# Editing a minibinder against a bacterial aldolase

Target, a bacterial bifunctional 4-hydroxy-2-oxoglutarate/2-dehydro-3-deoxy-phosphogluconate aldolase: MSKKELLLKLIPEQGILPLYFYKDTDVSLQVLKALYNAGIRTVEYTNRGEAALQNFKKMREMCDAEFKDMYLGIGTIKNGQMAQTFIDAGADFIICPGLVEEVATVCDKNDMLWVPGCMTPTEIIRAENLGAKMIKLFPGNILGPEFMSAIKALFPDLLFMPTGGVDLDKDNIAKWLKSGVCAVGMGSKLVSKQLLEEKNYSKIEELSKQALEILKSLKNG

Starting binder, 63 residues: SPAFWVAVFRLYDELEARGADIDERDREFERLVAESNAQLAADGEPLLTESEPYDGYDIIMNH

The predicted pose of the binder on its target:
Amino acid sequence: MSKKELLLKLIPEQGILPLYFYKDTDVSLQVLKALYNAGIRTVEYTNRGEAALQNFKKMREMCDAEFKDMYLGIGTIKNGQMAQTFIDAGADFIICPGLVEEVATVCDKNDMLWVPGCMTPTEIIRAENLGAKMIKLFPGNILGPEFMSAIKALFPDLLFMPTGGVDLDKDNIAKWLKSGVCAVGMGSKLVSKQLLEEKNYSKIEELSKQALEILKSLKNG
Amino acid sequence: SPAFWVAVFRLYDELEARGADIDERDREFERLVAESNAQLAADGEPLLTESEPYDGYDIIMNH
Repeated sequence: MSKKELLLKLIPEQGILPLYFYKDTDVSLQVLKALYNAGIRTVEYTNRGEAALQNFKKMREMCDAEFKDMYLGIGTIKNGQMAQTFIDAGADFIICPGLVEEVATVCDKNDMLWVPGCMTPTEIIRAENLGAKMIKLFPGNILGPEFMSAIKALFPDLLFMPTGGVDLDKDNIAKWLKSGVCAVGMGSKLVSKQLLEEKNYSKIEELSKQALEILKSLKNG
Repeated sequence: SPAFWVAVFRLYDELEARGADIDERDREFERLVAESNAQLAADGEPLLTESEPYDGYDIIMNH
């Protein structure tokens, strides 16, 4: 089973994909450790600042040394050059906030899981034709679970994951899962700016455990 | 609040057009949240929900 095929199973099994960025390297590493200690095994770091690449390299080193079963992806990838740069730095998967065809090409060449962001059936059709197997619905708070319900029958072979409009709340997450998504992305509502600035890693771990328990209860119900 | 989302996307367009860095995006978004809540209070409307600033932040930061 290729890493791409494995991740297409692991991300839905986890049910939640945490995502974050912070400029300080030690904070980024401590958050990764807190997520791992909570039971997270797939995570999206994001290319949101000058420090992103160097922090990602340190995070890759930590995973290779201590967290060998952690899959480390990179989001906010907007062009092929950045996709290749992070693939070379050891990214396990690539996520885009939109549909970027040159990223599809780079990821296909490297047998890399590529998750494009889409808002419309036209973009989703294009992504599928380019070989995407998983689609990020972004911004999810604008699209909503009703959008997912409306379009799911058109794409029986695609997996969907919203980012935005996902709360750490059982009823909210249940609505998303019922709409047909395979997992939900959670950014600032799980790893908030305040928690990062306070270096409150124990709270991040606690919230992540809570998120995993919600997903476990909804998938077994 | 529909007015908040109009303001968020307008701010996003402005920040993208001028190539704003993460620190500028953070400052401008904090200002927008404060202004939005001040206007809602002045209008006698409910303040932004707990979720709205987080979802707006994620948009502004190119999530």

The site is mostly loops, where the target presents hydrophobic side chains, exposed backbone and basic residues such as Arg48, Lys78, Lys189 and Lys193. Every structure and binding outcome here is computed, not measured.

Edited residues belong to the binder, and the partners they touch belong to the target. Each candidate is built from and compared with the current lead, initially the starting binder.

## The end of helix 3

Q: The first candidate has aspartate in place of Glu16, tyrosine in place of Ser36 and Asn62, and proline in place of His63. Glu16 and Asn62 contact Lys78, His63 contacts Arg48 and Phe138, and Ser36 has no steady partner. Is this predicted to be the better binder?

A: No, it is predicted to be worse, and no reliable complex emerges. Proline may distort the tail, but the edits cannot be separated.

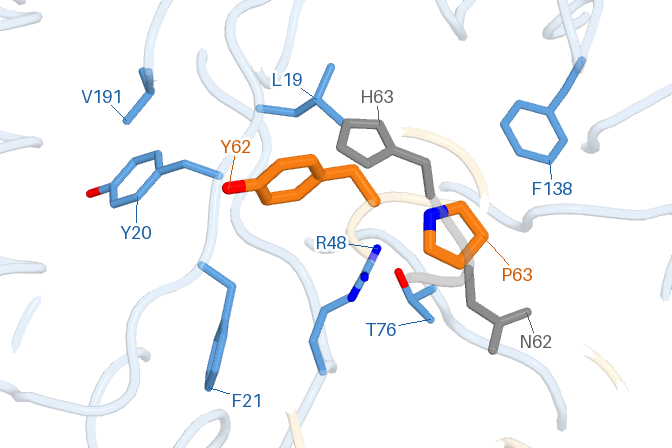
Proline 63 and tyrosine 62 near target Phe21, Arg48 and Phe138, with old side chains gray, new ones orange and target residues blue. Throughout, dashed lines are the polar contacts of just the one model drawn; the discussion ignores those that don't recur across predictions.

Q: Asn62 hydrogen-bonds to Thr76 and Lys78. Is tyrosine in place of Asn62, alone, predicted to be enhancing, neutral or detrimental?

A: Detrimental, with no trustworthy placement. In this sequence, the ring apparently fails to compensate for the small amide's contacts.

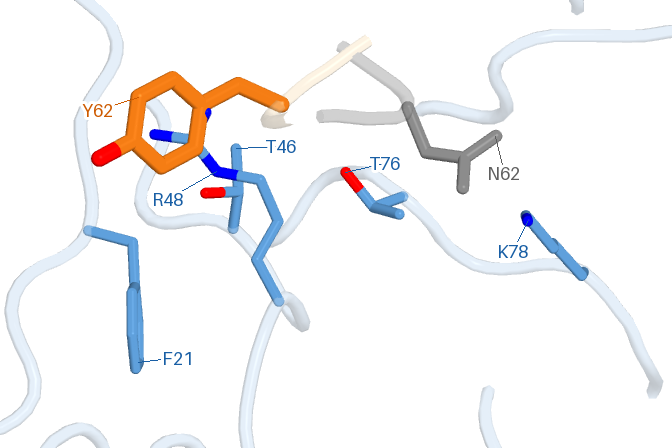
Tyrosine 62, overlaid on the earlier pose, near target Thr76 and Lys78.

## Around the target's Ser188 and Lys189

Q: Should I prioritize glycine in place of Trp5 and Asp26, leucine in place of Tyr54, and histidine in place of Asp58? Trp5 touches Ile142, Asp26 pairs with Lys193, and Tyr54 and Asp58 hydrogen-bond to Ser188.

A: No, predicted binding falls and the pose is uncertain. The glycines remove interacting side chains and may also loosen the helices.

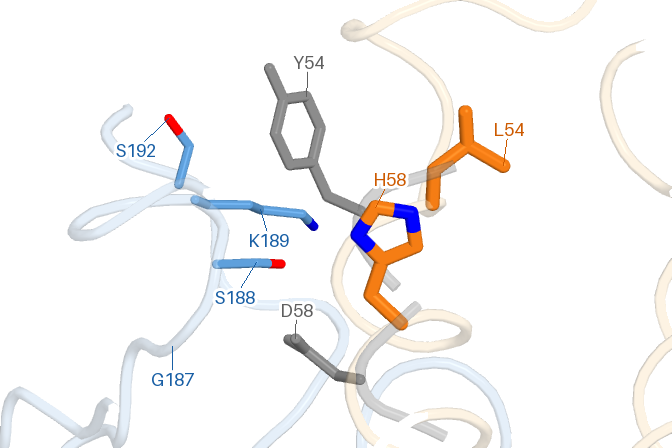
Histidine 58 and leucine 54, overlaid on the earlier pose, beside target Ser188 and Lys189.

Q: This candidate has asparagine in place of Asp26, glycine in place of Asp58, valine in place of Ile59 and phenylalanine in place of Met61. The originals contact Lys193, Ser188, Pro139 and Arg48, respectively. Does it retain less predicted affinity?

A: Yes, less, and its position is unresolved. Removing carboxylates from a basic surface is one plausible cause.

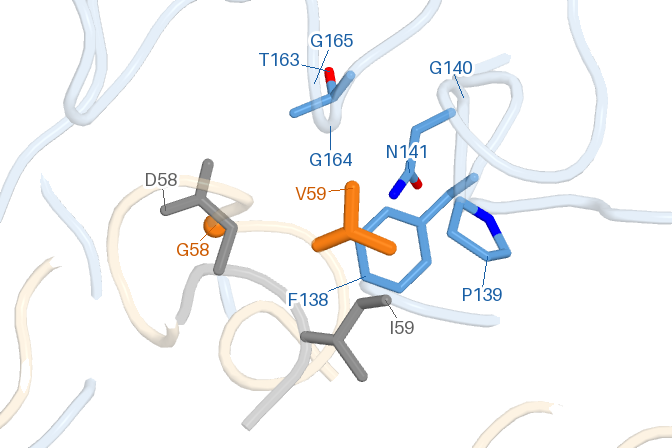
Valine 59 and glycine 58 with target Phe138, Pro139 and Gly164.

Q: Consider arginine in place of Asp26, valine in place of Ser51, phenylalanine in place of Tyr54 and serine in place of Asp55. The aspartates pair with Lys193 and Lys189, Ser51 bonds to Asp167, and Tyr54 leans on Ser188. Is stronger binding predicted?

A: No, it appears weaker in the model, without a dependable pose. Both salt bridges become impossible, and arginine may repel Lys193.

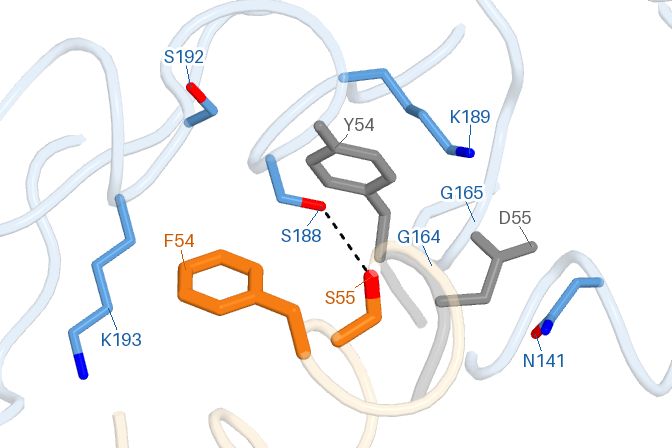
Serine 55 and phenylalanine 54 near target Asn141, Ser188 and Lys189.

Q: Tyr54 rests against Ser188 and Lys189, and its backbone bonds to Ser188. Is lysine in place of Tyr54 predicted to be better?

A: No, it is predicted to be comparable and is not kept. Lysine touches both residues without the backbone bond. Binder Phe9 gains Pro139, while binder Asn62 loses its bond to Lys78. Lysine's hydrocarbon stem can probably stand in for the ring.

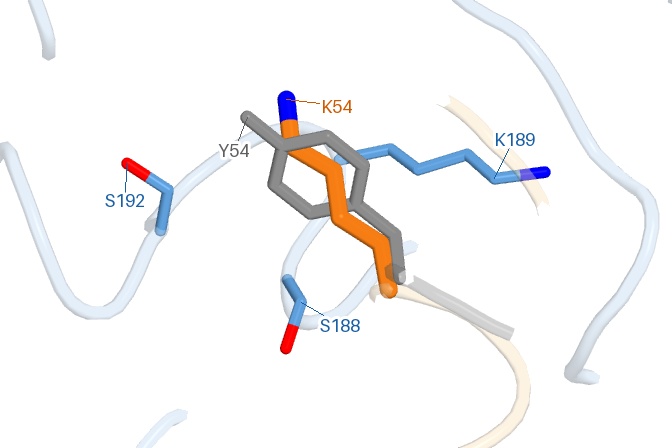
Lysine 54 beside target Ser188 and Lys189.

Q: Take glutamine in place of Glu16, tyrosine in place of Glu30, glycine in place of Ser51 and histidine in place of Tyr57. The glutamates pair with Lys78 and Lys193, Ser51 bonds to Asp167, and Tyr57 grazes Ser188 and Lys193. Is the predicted effect enhancing, neutral or detrimental?

A: Detrimental, and the model cannot place the binder securely. Lost charge pairing may again contribute.

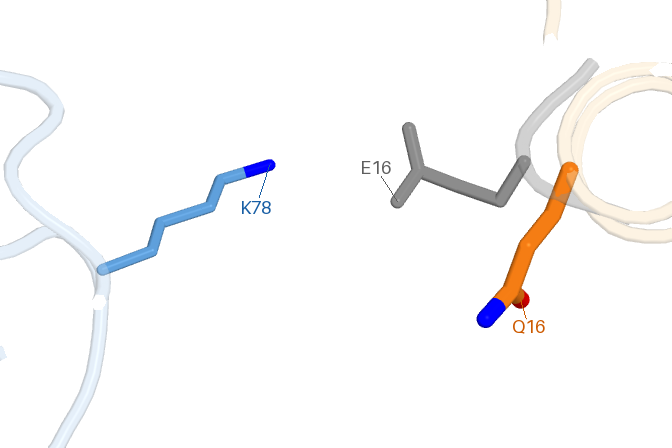
Glutamine 16, overlaid on the earlier pose, near target Lys78.

Q: Should I prioritize phenylalanine in place of Tyr57, which only brushes Ser188 and Lys193?

A: No, predicted binding falls, with no convincing complex. Such faint contacts do not explain why removing a hydroxyl matters.

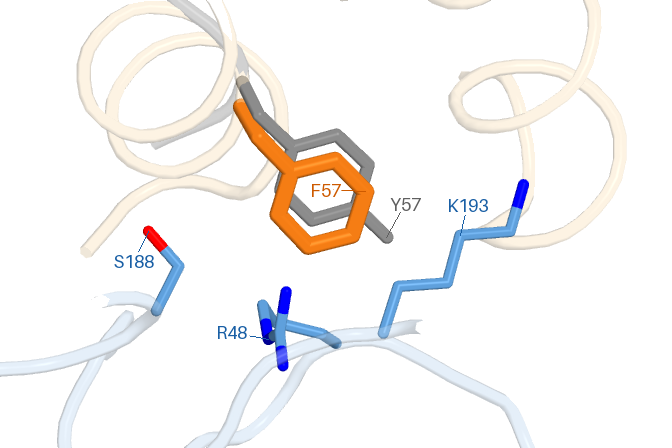
Phenylalanine 57 with target Ser188 and Lys193.

## Helix 3 and the neighboring helices

Q: This candidate has asparagine in place of Tyr12, isoleucine in place of Pro53, lysine in place of Tyr54 and tyrosine in place of Asn62. Tyr12 and Pro53 lack steady partners, Tyr54 touches Ser188 and Lys189, and Asn62 bonds to Thr76 and Lys78. Does it retain less predicted affinity?

A: No, it is predicted to hold far more and becomes the current lead. Tyr62 nestles against Leu19, Tyr20 and Phe21, keeping the backbone bond to Thr76. Lys54 preserves its predecessor's contacts, Asn12 skims Arg48, and Ile53 has no steady partner. Binder Ile59 and Met61 lose their contacts with Pro139 and Arg48.

Alone, Tyr62 is unfavorable and Lys54 neutral, so the combination seems to matter. Perhaps replacing Pro53 or Tyr12 lets helix 3 seat the ring differently.

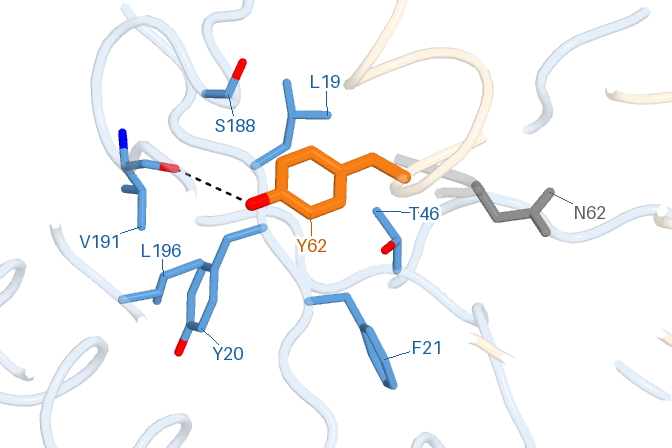
Tyrosine 62 near target Leu19, Tyr20 and Phe21, with the old binder overlaid on the new pose.

Q: Tyr57 now lies against Ser188 and Lys193. With phenylalanine in place of Tyr57 in this setting, is stronger binding predicted?

A: Yes, it appears stronger in the model and becomes the current lead. Phe57 keeps both partners. Binder Asn12 and the Ile59 backbone gain bonds to Arg48, and the Tyr62 backbone gains one to Thr46. Since this edit is unfavorable in the starting binder, its benefit probably depends on how the helix sits.

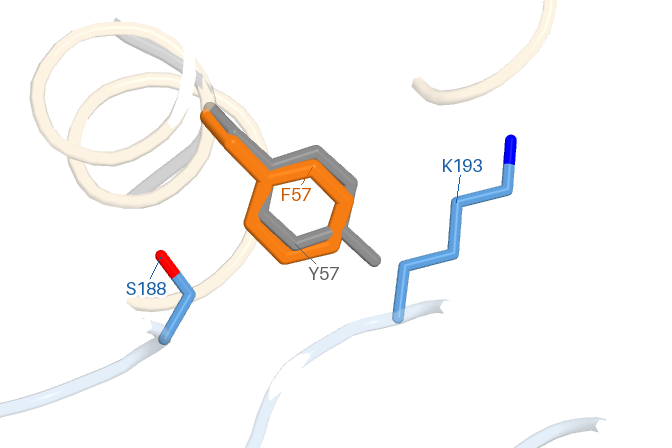
Phenylalanine 57 against target Ser188 and Lys193.

Q: Try tyrosine in place of Phe9, alanine in place of Asp23, arginine in place of Lys54 and leucine in place of Tyr62. The first three originals contact Pro139, Lys23 and Ser188, respectively, while Tyr62 spans Leu19 to Phe21, Gly187 and Ser188 and bonds to Val191's backbone. Is this predicted to be better?

A: No, it is predicted to be worse. Tyr9 adds Ile142 and Arg54 bonds to Ser188, but Ala23 loses the salt bridge. Leu62 keeps the hydrophobic patch yet misses Gly187, Ser188 and Val191, suggesting that tyrosine's reach and hydroxyl are useful.

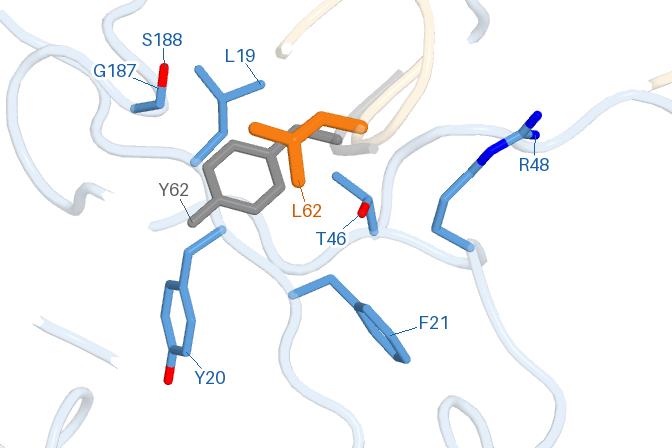
Leucine 62 near target Leu19, Tyr20 and Phe21.

Q: Take methionine in place of Phe9, glutamine in place of Ser51, threonine in place of Asp55 and serine in place of His63. Phe9 touches Pro139, Ser51 bonds to Asp167 and Lys189, Asp55 binds Lys189 and Gly165's backbone, and His63 touches Phe138 and Thr163. Is the predicted effect enhancing, neutral or detrimental?

A: Strongly detrimental. Met9 keeps Pro139 and Ser63 keeps Phe138, but Gln51 touches its partners without hydrogen bonds. Thr55 loses Gly165 and trades the salt bridge for a hydrogen bond. This weakened polar network may account for much of the decline.

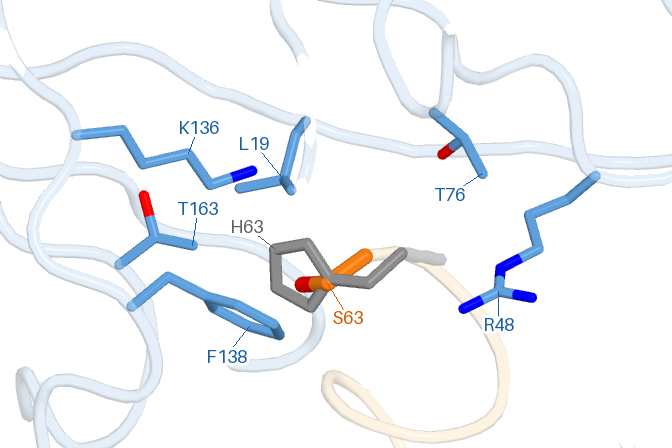
Serine 63 near target Thr76, Phe138 and Thr163.

## Charged contacts and the binder's tail

Q: Should I prioritize arginine in place of Phe9, tyrosine in place of Arg25, serine in place of Glu30 and glutamate in place of Asp55? Phe9 touches Pro139, Arg25 lies near like-charged Arg48, and the acids pair with Lys193 and Lys189.

A: No, predicted binding falls sharply and the pose is unreliable. Glutamate may be too long for the Gly165 loop, though the other edits could equally be responsible.

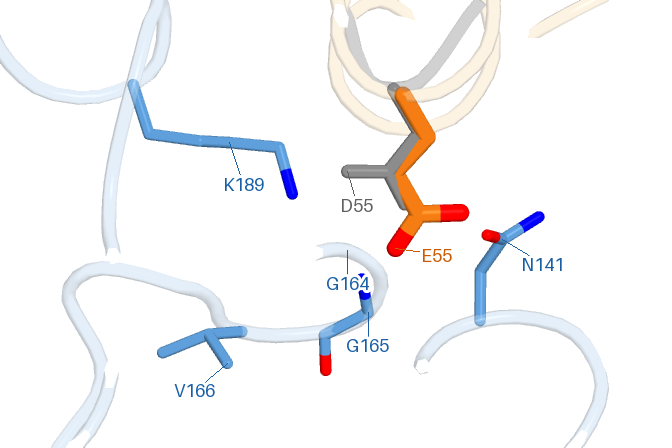
Glutamate 55, overlaid on the earlier pose, near target Gly165 and Lys189.

Q: This candidate has arginine in place of Glu16, lysine in place of Asp26, asparagine in place of Ser51 and leucine in place of Ile59. Glu16 pairs with Arg48 and Lys78, Asp26 pairs with Lys193, Ser51 bonds to Asp167, and Ile59 touches Phe138. Does it retain less predicted affinity?

A: Yes, far less, with no credible placement. The charge reversals probably turn attraction into repulsion.

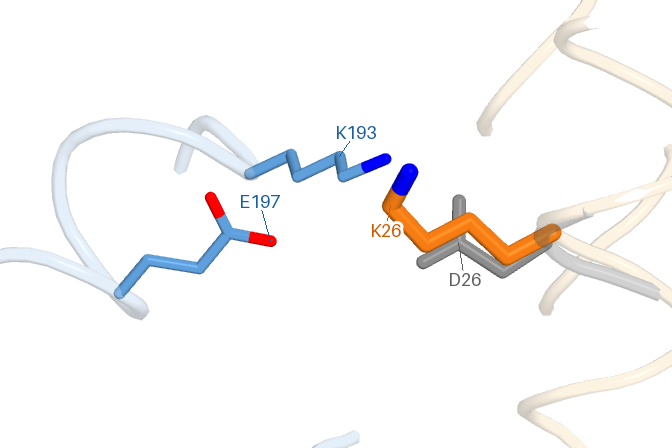
Lysine 26, overlaid on the earlier pose, near target Lys193 and Glu197.

Q: Consider alanine in place of Pro2 and Val6, glutamate in place of Ala34, and glutamine in place of His63. Only His63 has steady partners: Arg48, Phe138 and Thr163. Is stronger binding predicted?

A: Yes, it appears stronger in the model and becomes the current lead. Gln63 keeps Arg48 and Phe138, adding a hydrogen bond to Lys136 and a backbone bond to Thr76. Its flexible amide may suit this polar spot. The other edits make no steady contact but could help by stabilizing helices.

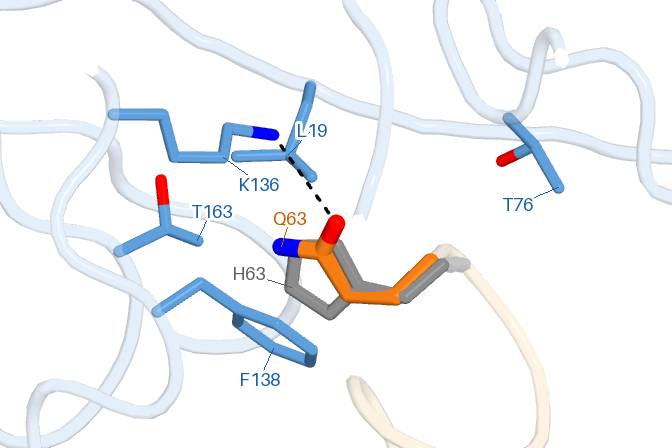
Glutamine 63 near target Thr76, Lys136 and Phe138.

Q: Try lysine in place of Glu16, glutamate in place of Arg25, histidine in place of Lys54 and serine in place of Asp58. Glu16 pairs with Arg48 and Lys78, Arg25 touches Arg48, and Lys54 and Asp58 bond to Ser188. Is this predicted to be better?

A: No, it is predicted to be far worse, and the pose is uncertain. Any relief of repulsion at position 25 is probably outweighed by the other changes, including the loss of Glu16 and Asp58.

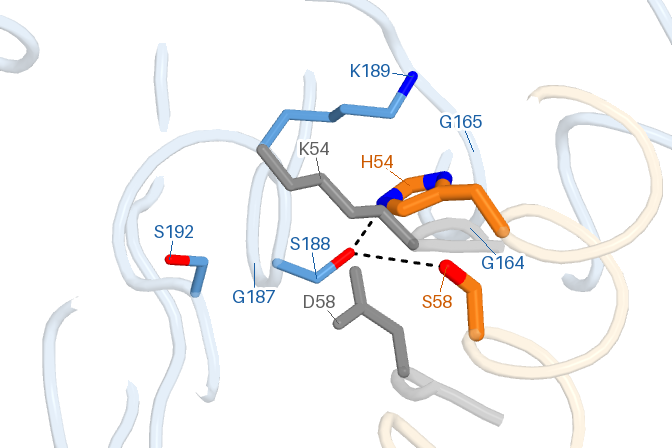
Histidine 54 and serine 58 near target Gly187, Ser188 and Lys189.

## The whole interface

The best design is the Gln63 candidate, with a confidently modelled interface and far better predicted binding than the start. It carries Ala2, Ala6, Asn12, Glu34, Ile53, Lys54, Phe57, Tyr62 and Gln63.

Final binder: SAAFWAAVFRLNDELEARGADIDERDREFERLVEESNAQLAADGEPLLTESEIKDGFDIIMYQ

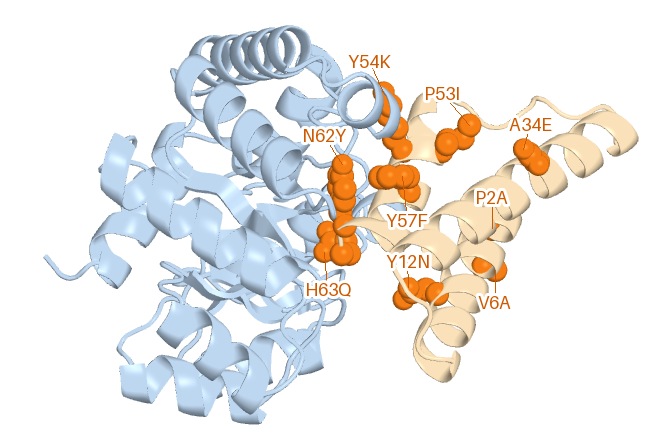
The final complex, with the target pale blue, the binder pale orange and side chains that differ from the start as orange spheres.

The predictions favor a binder anchored by helix 3. Binder Tyr62 fills the target's Leu19–Phe21 patch and Phe57 rests on Ser188 and Lys193, though neither helps alone in the starting sequence. Position 54 accepts tyrosine or lysine, and glutamine at 63 reaches Lys136. Binder Trp5 and Phe9 cover the target's Pro139–Ile142 region.

They also favor small polar side chains, Ser51, Asp55 and Asp58, against the target's Gly165 and Ser188 loops, and acids at binder positions 16, 23, 26 and 30 facing its basic residues. The changes to avoid are removing or reversing those charges, resizing the loop-binding residues and shortening Tyr62, although that evidence comes from grouped edits.